Mutating a minibinder against RnfG

The binder covered a surface of RnfG made of two helical stretches, a short run of strand and several histidine-bearing loops, with charged side chains scattered among small nonpolar patches. The target was the RnfG subunit of the Na+-translocating ferredoxin:NAD+ oxidoreductase RNF from Polynucleobacter, possibly just one domain of it. All structures and binding effects described here were computed, and none was measured.

Target sequence: MTLSLTLMGGVNPCVIAKTYLSVEEAKQVIFPGKYFSRVKFDISEEIRRELKKISGIHHPLSKSQFWLANDGTWFIVDEVVGKHEMITYAVGINHLGKITEVQILEYNETYGHQIREVSWRNQFIEKDSRHQIRLNHDIANISGATLSCKHVTDGIRRLMALHSLLLRKLKSHDAV

Starting binder, a three-helix design of 68 residues: NEEEELLRLLEFMQSGGGSPEEQLEVLIRMYEHFLRNYDKYSPRVRESYLQYFRWELADIEERFRAQQ

Computed backbone of the complex, before any changes:
Amino acid sequence: MTLSLTLMGGVNPCVIAKTYLSVEEAKQVIFPGKYFSRVKFDISEEIRRELKKISGIHHPLSKSQFWLANDGTWFIVDEVVGKHEMITYAVGINHLGKITEVQILEYNETYGHQIREVSWRNQFIEKDSRHQIRLNHDIANISGATLSCKHVTDGIRRLMALHSLLLRKLKSHDAV
Amino acid sequence: NEEEELLRLLEFMQSGGGSPEEQLEVLIRMYEHFLRNYDKYSPRVRESYLQYFRWELADIEERFRAQQ
Repeated sequence: MTLSLTLMGGVNPCVIAKTYLSVEEAKQVIFPGKYFSRVKFDISEEIRRELKKISGIHHPLSKSQFWLANDGTWFIVDEVVGKHEMITYAVGINHLGKITEVQILEYNETYGHQIREVSWRNQFIEKDSRHQIRLNHDIANISGATLSCKHVTDGIRRLMALHSLLLRKLKSHDAV
Repeated sequence: NEEEELLRLLEFMQSGGGSPEEQLEVLIRMYEHFLRNYDKYSPRVRESYLQYFRWELADIEERFRAQQ
């Protein structure tokens, strides 16, 4: 359990607990008893341009990890720019296309660790690709963490658009 | 401050509003911000911003051609 394993030196426990969780550990903690297969797929130029238009995010998805379970659950690990460092986050999407989980797996900025708090992350739960998923619209900001909040929110919006446009059409036996 | 300005410029670009000329001017201001803060960014963030600038410039160039 990354959340409570070591509380050293008076640092924020959420920061320490989350930085050590591997992708495999995150899958087991978040989705106990599910078996995921890694998925590879091609993104057409048309979809790539649409994702950029929707999200404003410019770096490719080539370093992102896409995992699919037999029940249609997706587990996705992605990264976005924070302020000066990349932020690594994960999203769970159920078979109905709704967000069931948001986790911040790695956060190296001096400020803005509050995005790891349940209260901020819960704002995404049960949203789908039809929701705005936009900072200061349906997602509240955290003062002092605005760039991080904005970019994570944009990243999640990109993943929900990708799910709607492509991922929901894939099946586990087609994902090889 | 510089962070608030960057956020405003990002919001403008994401809105898709303005003329191609206005978008180019905003992109230049964002690039100037990037250069002023270059040493603070990790290599991965530098690469991410450089890809962003290339993509946005290409989109703006397409809009200029569409005005023909």

The binder's first helix lay against target Thr146, Leu147 and Lys150. The loop before its third helix met target His84, and that helix ran from target Val81 and Met86 past His58 and His59 to Lys52. Each mutant of the binder was compared with the reference, the best design up to that point, which at first was the starting design.

1. Changing aspartate 59 to glutamate left the ranking about the same. In the third helix, binder Asp59 had formed salt bridges with target Arg49 and Lys52, whereas the longer glutamate only grazed them. These exposed charge pairs may have been worth little, or a new hydrogen bond from binder Ser48 to target His59 may have compensated. The reference stayed.

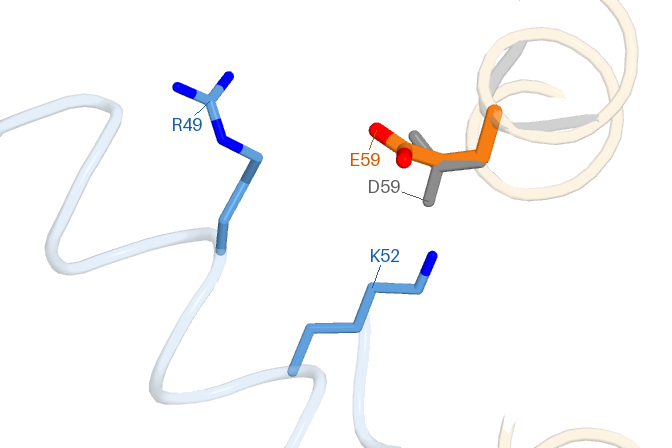
Aspartate 59 to glutamate near target Arg49 and Lys52, with the old binder laid onto the new pose, the old side chain gray, the new one orange and target residues blue. These views use one predicted model apiece and draw its polar contacts as dashes; the text follows the consensus of the predictions, so the two can differ.

2. A mutant combining tyrosine 41 to threonine, valine 45 to methionine and aspartate 59 to glutamate ranked worse. The small threonine nearly lost the loop's packing against target His84. Met45 kept valine's partners, target Val81, His84, Glu85 and Met86, and also reached Gly82 and Lys83. Since Glu59 alone had been neutral, the cost probably arose at position 41, 45 or both.

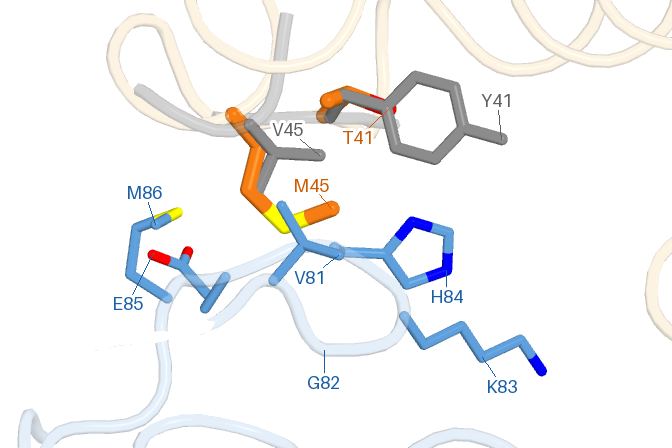
Valine 45 to methionine and tyrosine 41 to threonine beside target Val81 through Met86.

3. With glutamate 3 to tyrosine, tyrosine 41 to glutamine, valine 45 to methionine and tyrosine 52 to serine, the modelled interface deteriorated severely. No reliable binding position emerged. The original side chains had engaged target Lys83, the patch around His84, and His58, so the mutant may have disturbed too many supports at once.

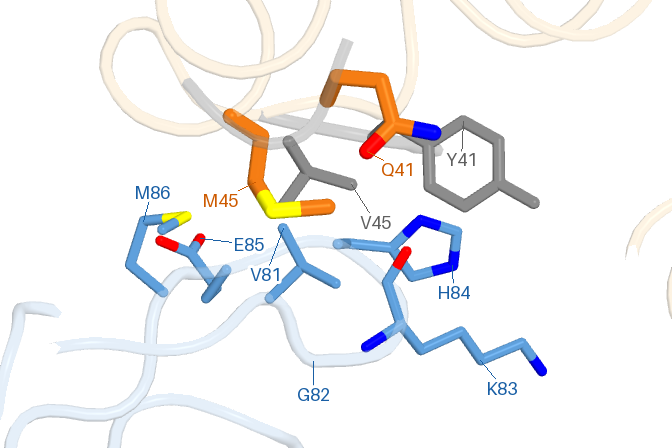
Valine 45 to methionine and tyrosine 41 to glutamine, shown with target Val81 through Met86.

4. Phenylalanine 12 to glutamate, arginine 44 to lysine and tryptophan 55 to glutamate were together favored by the calculation. Binder Trp55 had leaned on target Arg48 and Lys52; glutamate formed salt bridges with both and packed against His58, a plausible fit for this basic patch. Binder Lys44 retained the salt bridge to target Glu79 and the contact with Met86, without arginine's close approach to the like-charged Lys63. Position 12 had no lasting contact. The individual contributions were not separated, and all three entered the new reference.

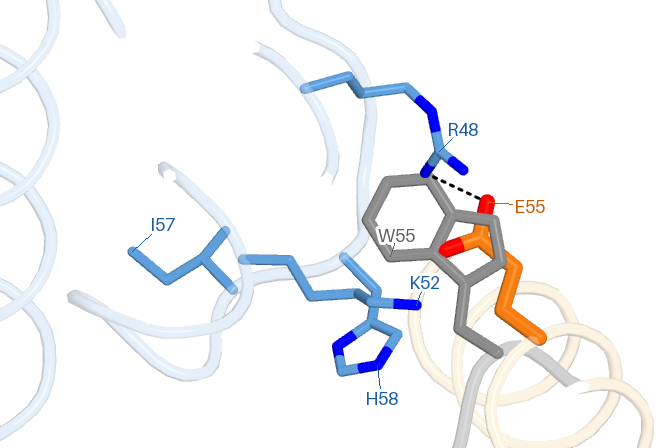
Tryptophan 55 to glutamate among target Arg48, Lys52 and His58.

5. Taking tyrosine 52 to tryptophan made no appreciable difference to the ranking. The larger ring still packed against target His58 and added a hydrogen bond to it, but other contacts slipped, including the salt bridge from binder Glu55 to target Arg48. Gains and losses apparently balanced, and tyrosine stayed.

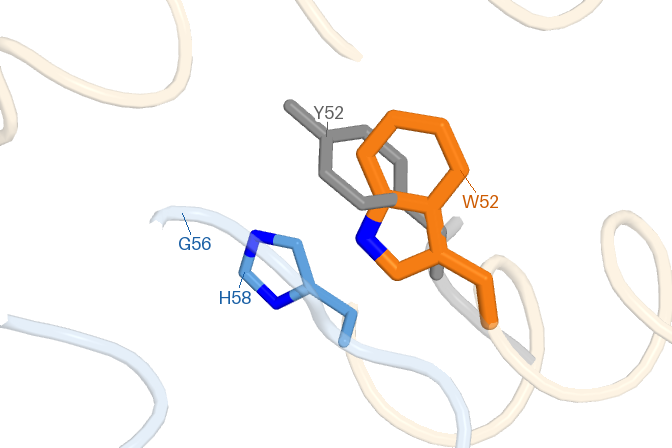
Tyrosine 52 to tryptophan next to target Gly56 and His58.

6. The pair leucine 10 to valine and glutamine 51 to glutamate ranked lower. In the first helix, binder Leu10 had rested against target Lys150, which the shorter valine scarcely reached. Position 51 traded a faint touch on target His58 for packing against Pro60, while binder Glu55 lost its packing on His58. New salt bridges elsewhere did not rescue the mutant, perhaps because the lost packing mattered more.

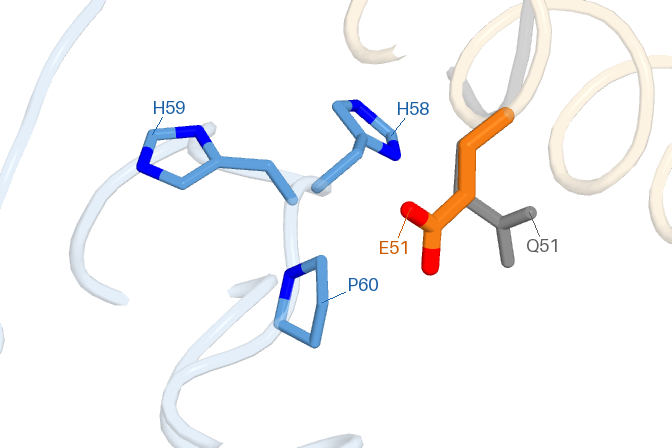
Glutamine 51 to glutamate beside target His58, His59 and Pro60.

7. On its own, serine 48 to tyrosine ranked better. Binder Ser48, in the third helix, had hydrogen-bonded to target His59. Tyrosine packed against both His59 and Val81, suggesting that its ring filled space the serine had left empty. Binder Glu55 also exchanged its salt bridge with target Arg48 for a hydrogen bond to His58. This mutant became the reference.

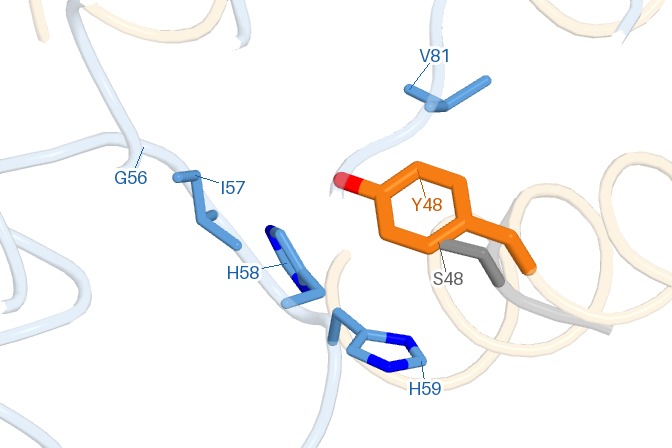
Serine 48 to tyrosine with target His58, His59 and Val81.

8. Glutamate 2 to arginine, tyrosine 48 to isoleucine and tyrosine 49 to phenylalanine were strongly disfavored as a set. Binder Glu2 had hydrogen-bonded to target His84, whereas arginine found no stable partner. Ile48 still touched target His59 and Val81 and reached Met86, and Phe49 packed against Val81. Losing Glu2 or the flat ring at 48 may have mattered, but the contacts did not explain so large a drop.

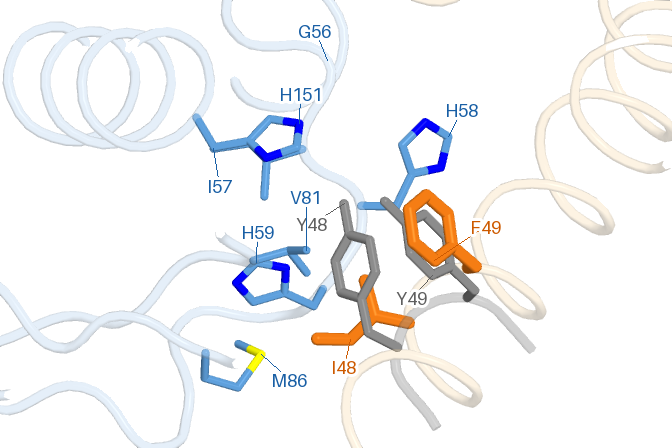
Tyrosine 48 to isoleucine and tyrosine 49 to phenylalanine near target His59, Val81, Met86 and His151.

9. The mutant carrying glutamate 3 to aspartate, valine 45 to methionine, tyrosine 48 to tryptophan and tyrosine 52 to phenylalanine ranked far lower. The calculation could not place it with confidence. Binder positions 45 and 48 both faced target Val81, so enlarging them together may have crowded the site. Methionine at 45 had again appeared in a poorer mutant, though never alone.

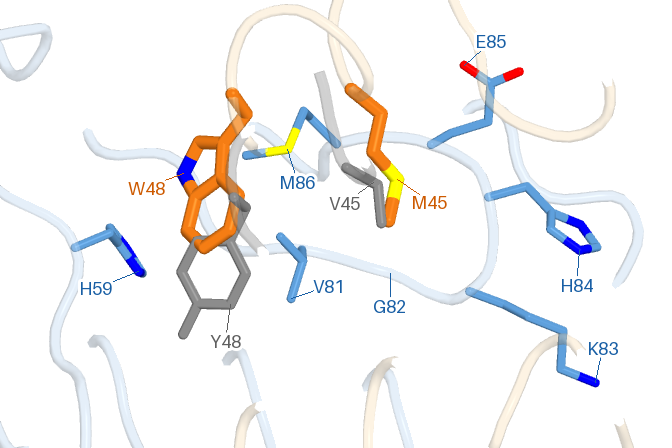
Valine 45 to methionine and tyrosine 48 to tryptophan, shown with target His59 and Val81 through Met86.

10. The ranking held roughly steady after glutamate 5 to aspartate, arginine 8 to glutamate and leucine 35 to glutamine. These positions in the first two helices had no persistent contact with the target before or after, which probably explained the indifference. None was kept at this stage.

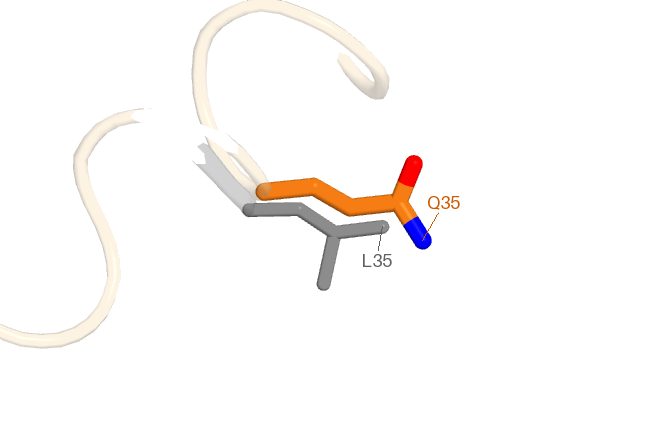
Leucine 35 to glutamine, with no target residue near enough to draw.

11. The modelled interface improved with glutamate 5 to aspartate, glutamine 14 to glutamate, tyrosine 49 to lysine and alanine 66 to lysine. Binder Gln14 had packed against target Gly56; glutamate instead formed a salt bridge with Lys150, despite lying near the like-charged Asp154. Lys49 only brushed the target, and positions 5 and 66 stayed clear of it. The binder also shifted, bringing its Glu3 to target Lys83 and its Tyr48 to target Met86. Glu14 was a plausible contributor, although not isolated here, and all four mutations were carried forward.

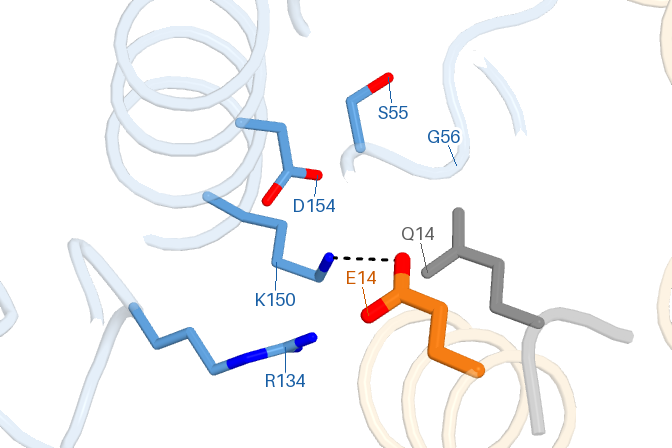
Glutamine 14 to glutamate near target Gly56, Lys150 and Asp154.

12. Combining leucine 6 to alanine, leucine 7 to glutamate, tyrosine 41 to arginine and tyrosine 52 to arginine was expected to hurt considerably. Ala6 lost the packing against target Leu147, and Glu7 gave up target Thr146 and Lys150 for a hydrogen bond to His151. The arginines still touched target His84 and His58, but binder Glu3 and Glu14 lost their salt bridges. Removing the leucines probably unseated the first helix.

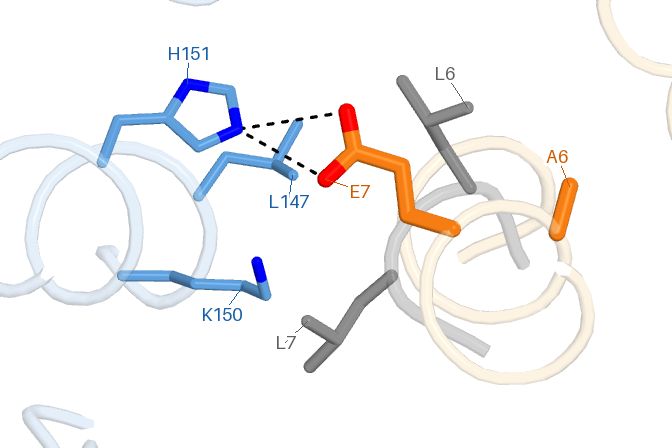
Leucine 7 to glutamate and leucine 6 to alanine near target Leu147, Lys150 and His151, with the old binder laid onto the new pose.

13. The single mutation glutamate 14 to arginine ranked worse. The salt bridge to target Lys150 vanished, and arginine made no lasting contact, even with the acidic Asp154. Binder Leu6 and Leu7 also lost packing against target Leu147 and Thr146. This suggested that Glu14 helped hold the first helix in place and that Lys150 set the charge preference there.

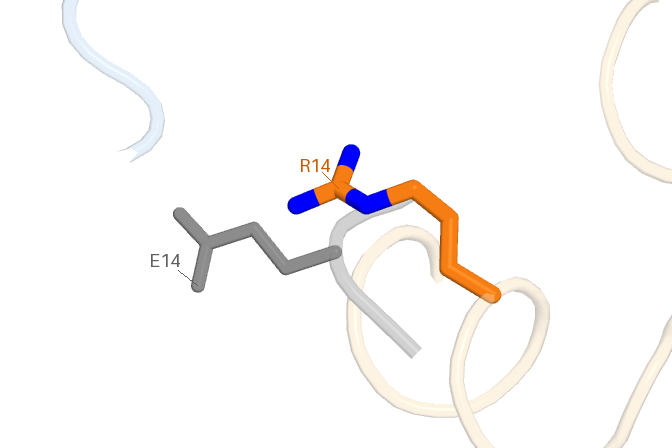
Glutamate 14 to arginine, with the old binder laid onto the new pose and no target residue close enough to show.

14. The calculation disfavored glutamate 14 to glutamine together with tyrosine 52 to glutamine. Gln14 returned to target Gly56 and offered Lys150 a hydrogen bond in place of the salt bridge. Gln52 still touched target His58, but nearby binder Glu55 lost its bonds to target Lys52 and His58. Either the missing charge or the missing ring could have been responsible.

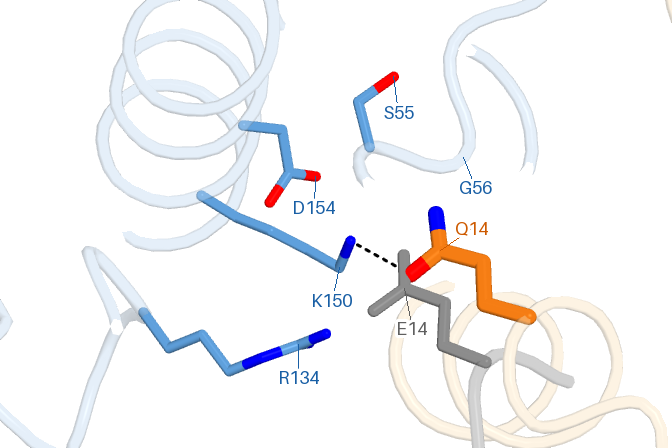
Glutamate 14 to glutamine beside target Gly56, Lys150 and Asp154.

15. Mutating glutamate 3 to asparagine neither raised nor lowered the rank noticeably. Asparagine gave up the salt bridge to target Lys83 but still packed against Leu147, and binder Glu4 gained contact with target Thr146. The bridge therefore seemed dispensable, although the reference kept Glu3.

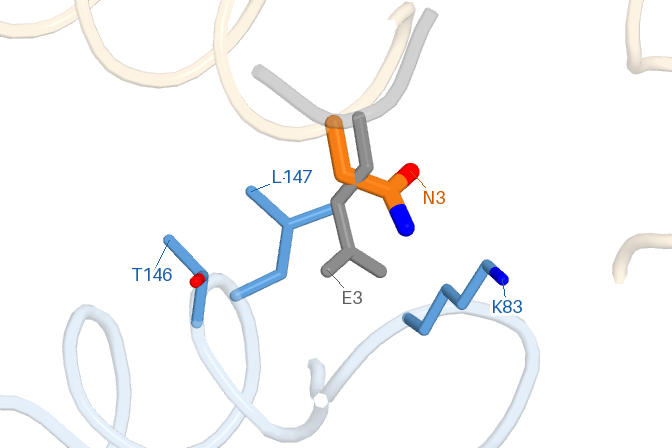
Glutamate 3 to asparagine with target Lys83, Thr146 and Leu147.

16. A mutant with glutamate 3 to asparagine, glutamate 14 to serine, lysine 44 to tyrosine and tyrosine 52 to leucine ranked much worse. It had no dependable docked structure. Asn3 had been tolerated alone, so suspicion fell on the other changes, which removed the charged partners of target Lys150 and Glu79 and the ring against His58.

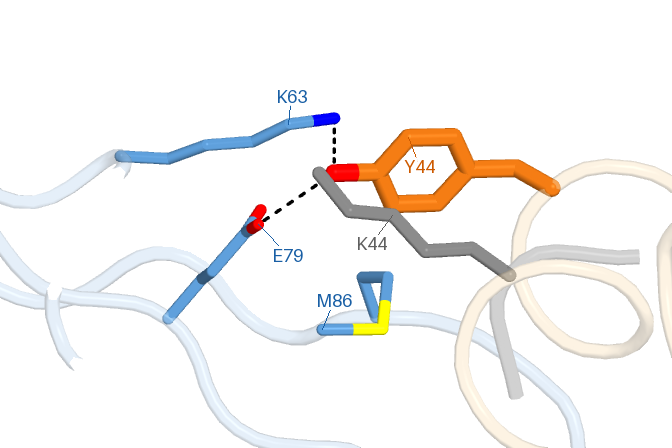
Lysine 44 to tyrosine, shown with target Lys63, Glu79 and Met86.

17. Arginine 8 to glutamate with lysine 44 to methionine ranked higher. Met44 kept the packing against target Met86 while giving up the salt bridge to Glu79. A flexible, uncharged side chain may have suited a spot beside both a methionine and the positive Lys63. Glu8 made no steady contact and had belonged to a neutral mutant earlier, which pointed toward Met44 without proving it. Both joined the reference.

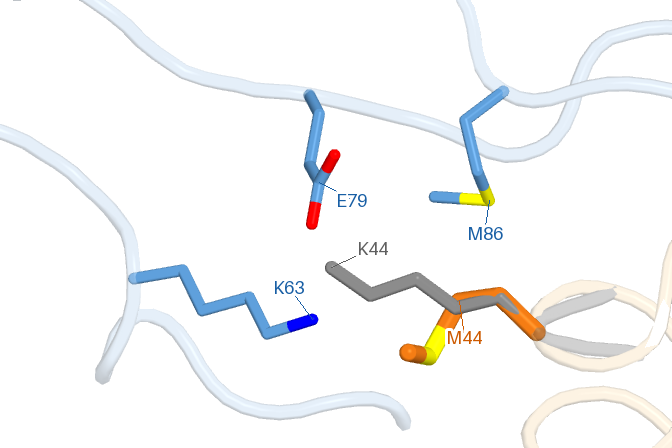
Lysine 44 to methionine near target Lys63, Glu79 and Met86.

18. The modelled interface deteriorated with leucine 7 to methionine, glutamate 14 to lysine, valine 45 to isoleucine and glutamate 55 to proline. Lys14 put a positive charge next to target Lys150. Proline, which also tends to disrupt helices, lost the salt bridge to target Lys52 and hardly reached His58. Ile45 kept valine's partners, while Met7 moved from target Lys150 to Leu147 and the binder shifted. The loss of the two glutamates was the likeliest cause, and the reference stood.

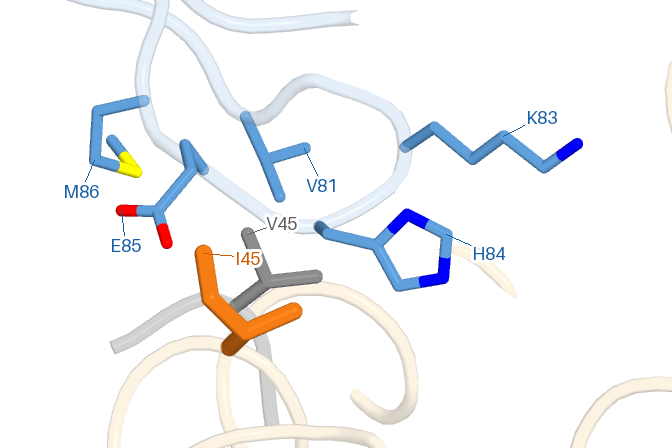
Valine 45 to isoleucine against target Val81, His84, Glu85 and Met86.

The best design overall was mutant 17, which ranked far better than the start and had a confidently predicted interface. It had accumulated Asp5, Glu8, Glu12, Glu14, Met44, Tyr48, Lys49, Glu55 and Lys66.

Final sequence: NEEEDLLELLEEMESGGGSPEEQLEVLIRMYEHFLRNYDKYSPMVREYKLQYFREELADIEERFRKQQ

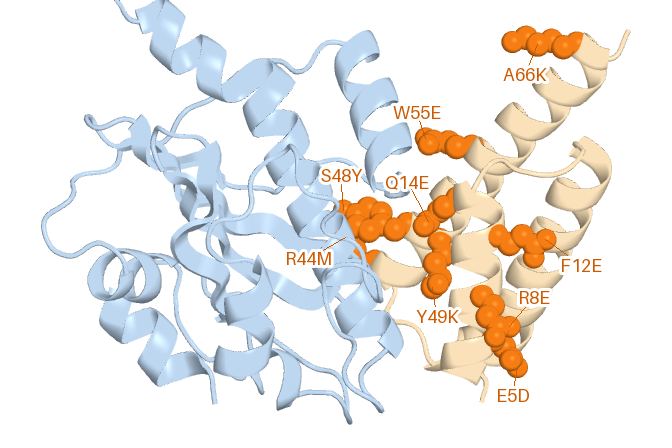
The final complex, with the target pale blue, the binder pale orange and side chains that differ from the start as orange spheres.

Against this target, the predictions favored close packing in the middle of the interface, flanked by acidic side chains facing lysines. The clearest single gain was tyrosine at binder position 48, over target His59 and Val81. Around it, the preferred design had valine at 45 against target Val81 and His84 through Met86, methionine at 44 against Met86, tyrosine at 41 against His84, and an aromatic ring at 52 against His58. Leucines at binder positions 6, 7 and 10 covered target Thr146, Leu147 and Lys150. Glutamate was favored at binder position 14, facing target Lys150, and accompanied a gain at 55, facing target Lys52 and His58.

The predictions argued against a positive charge at binder position 14. With less certainty, because the mutations came in groups, they also argued against shortening the first helix's leucines or making them polar, removing the rings at 41, 48 or 52, enlarging Val45, and placing proline at 55. Salt bridges from binder positions 3, 44 and 59 appeared expendable, so a charge pair alone was no guarantee of better predicted binding.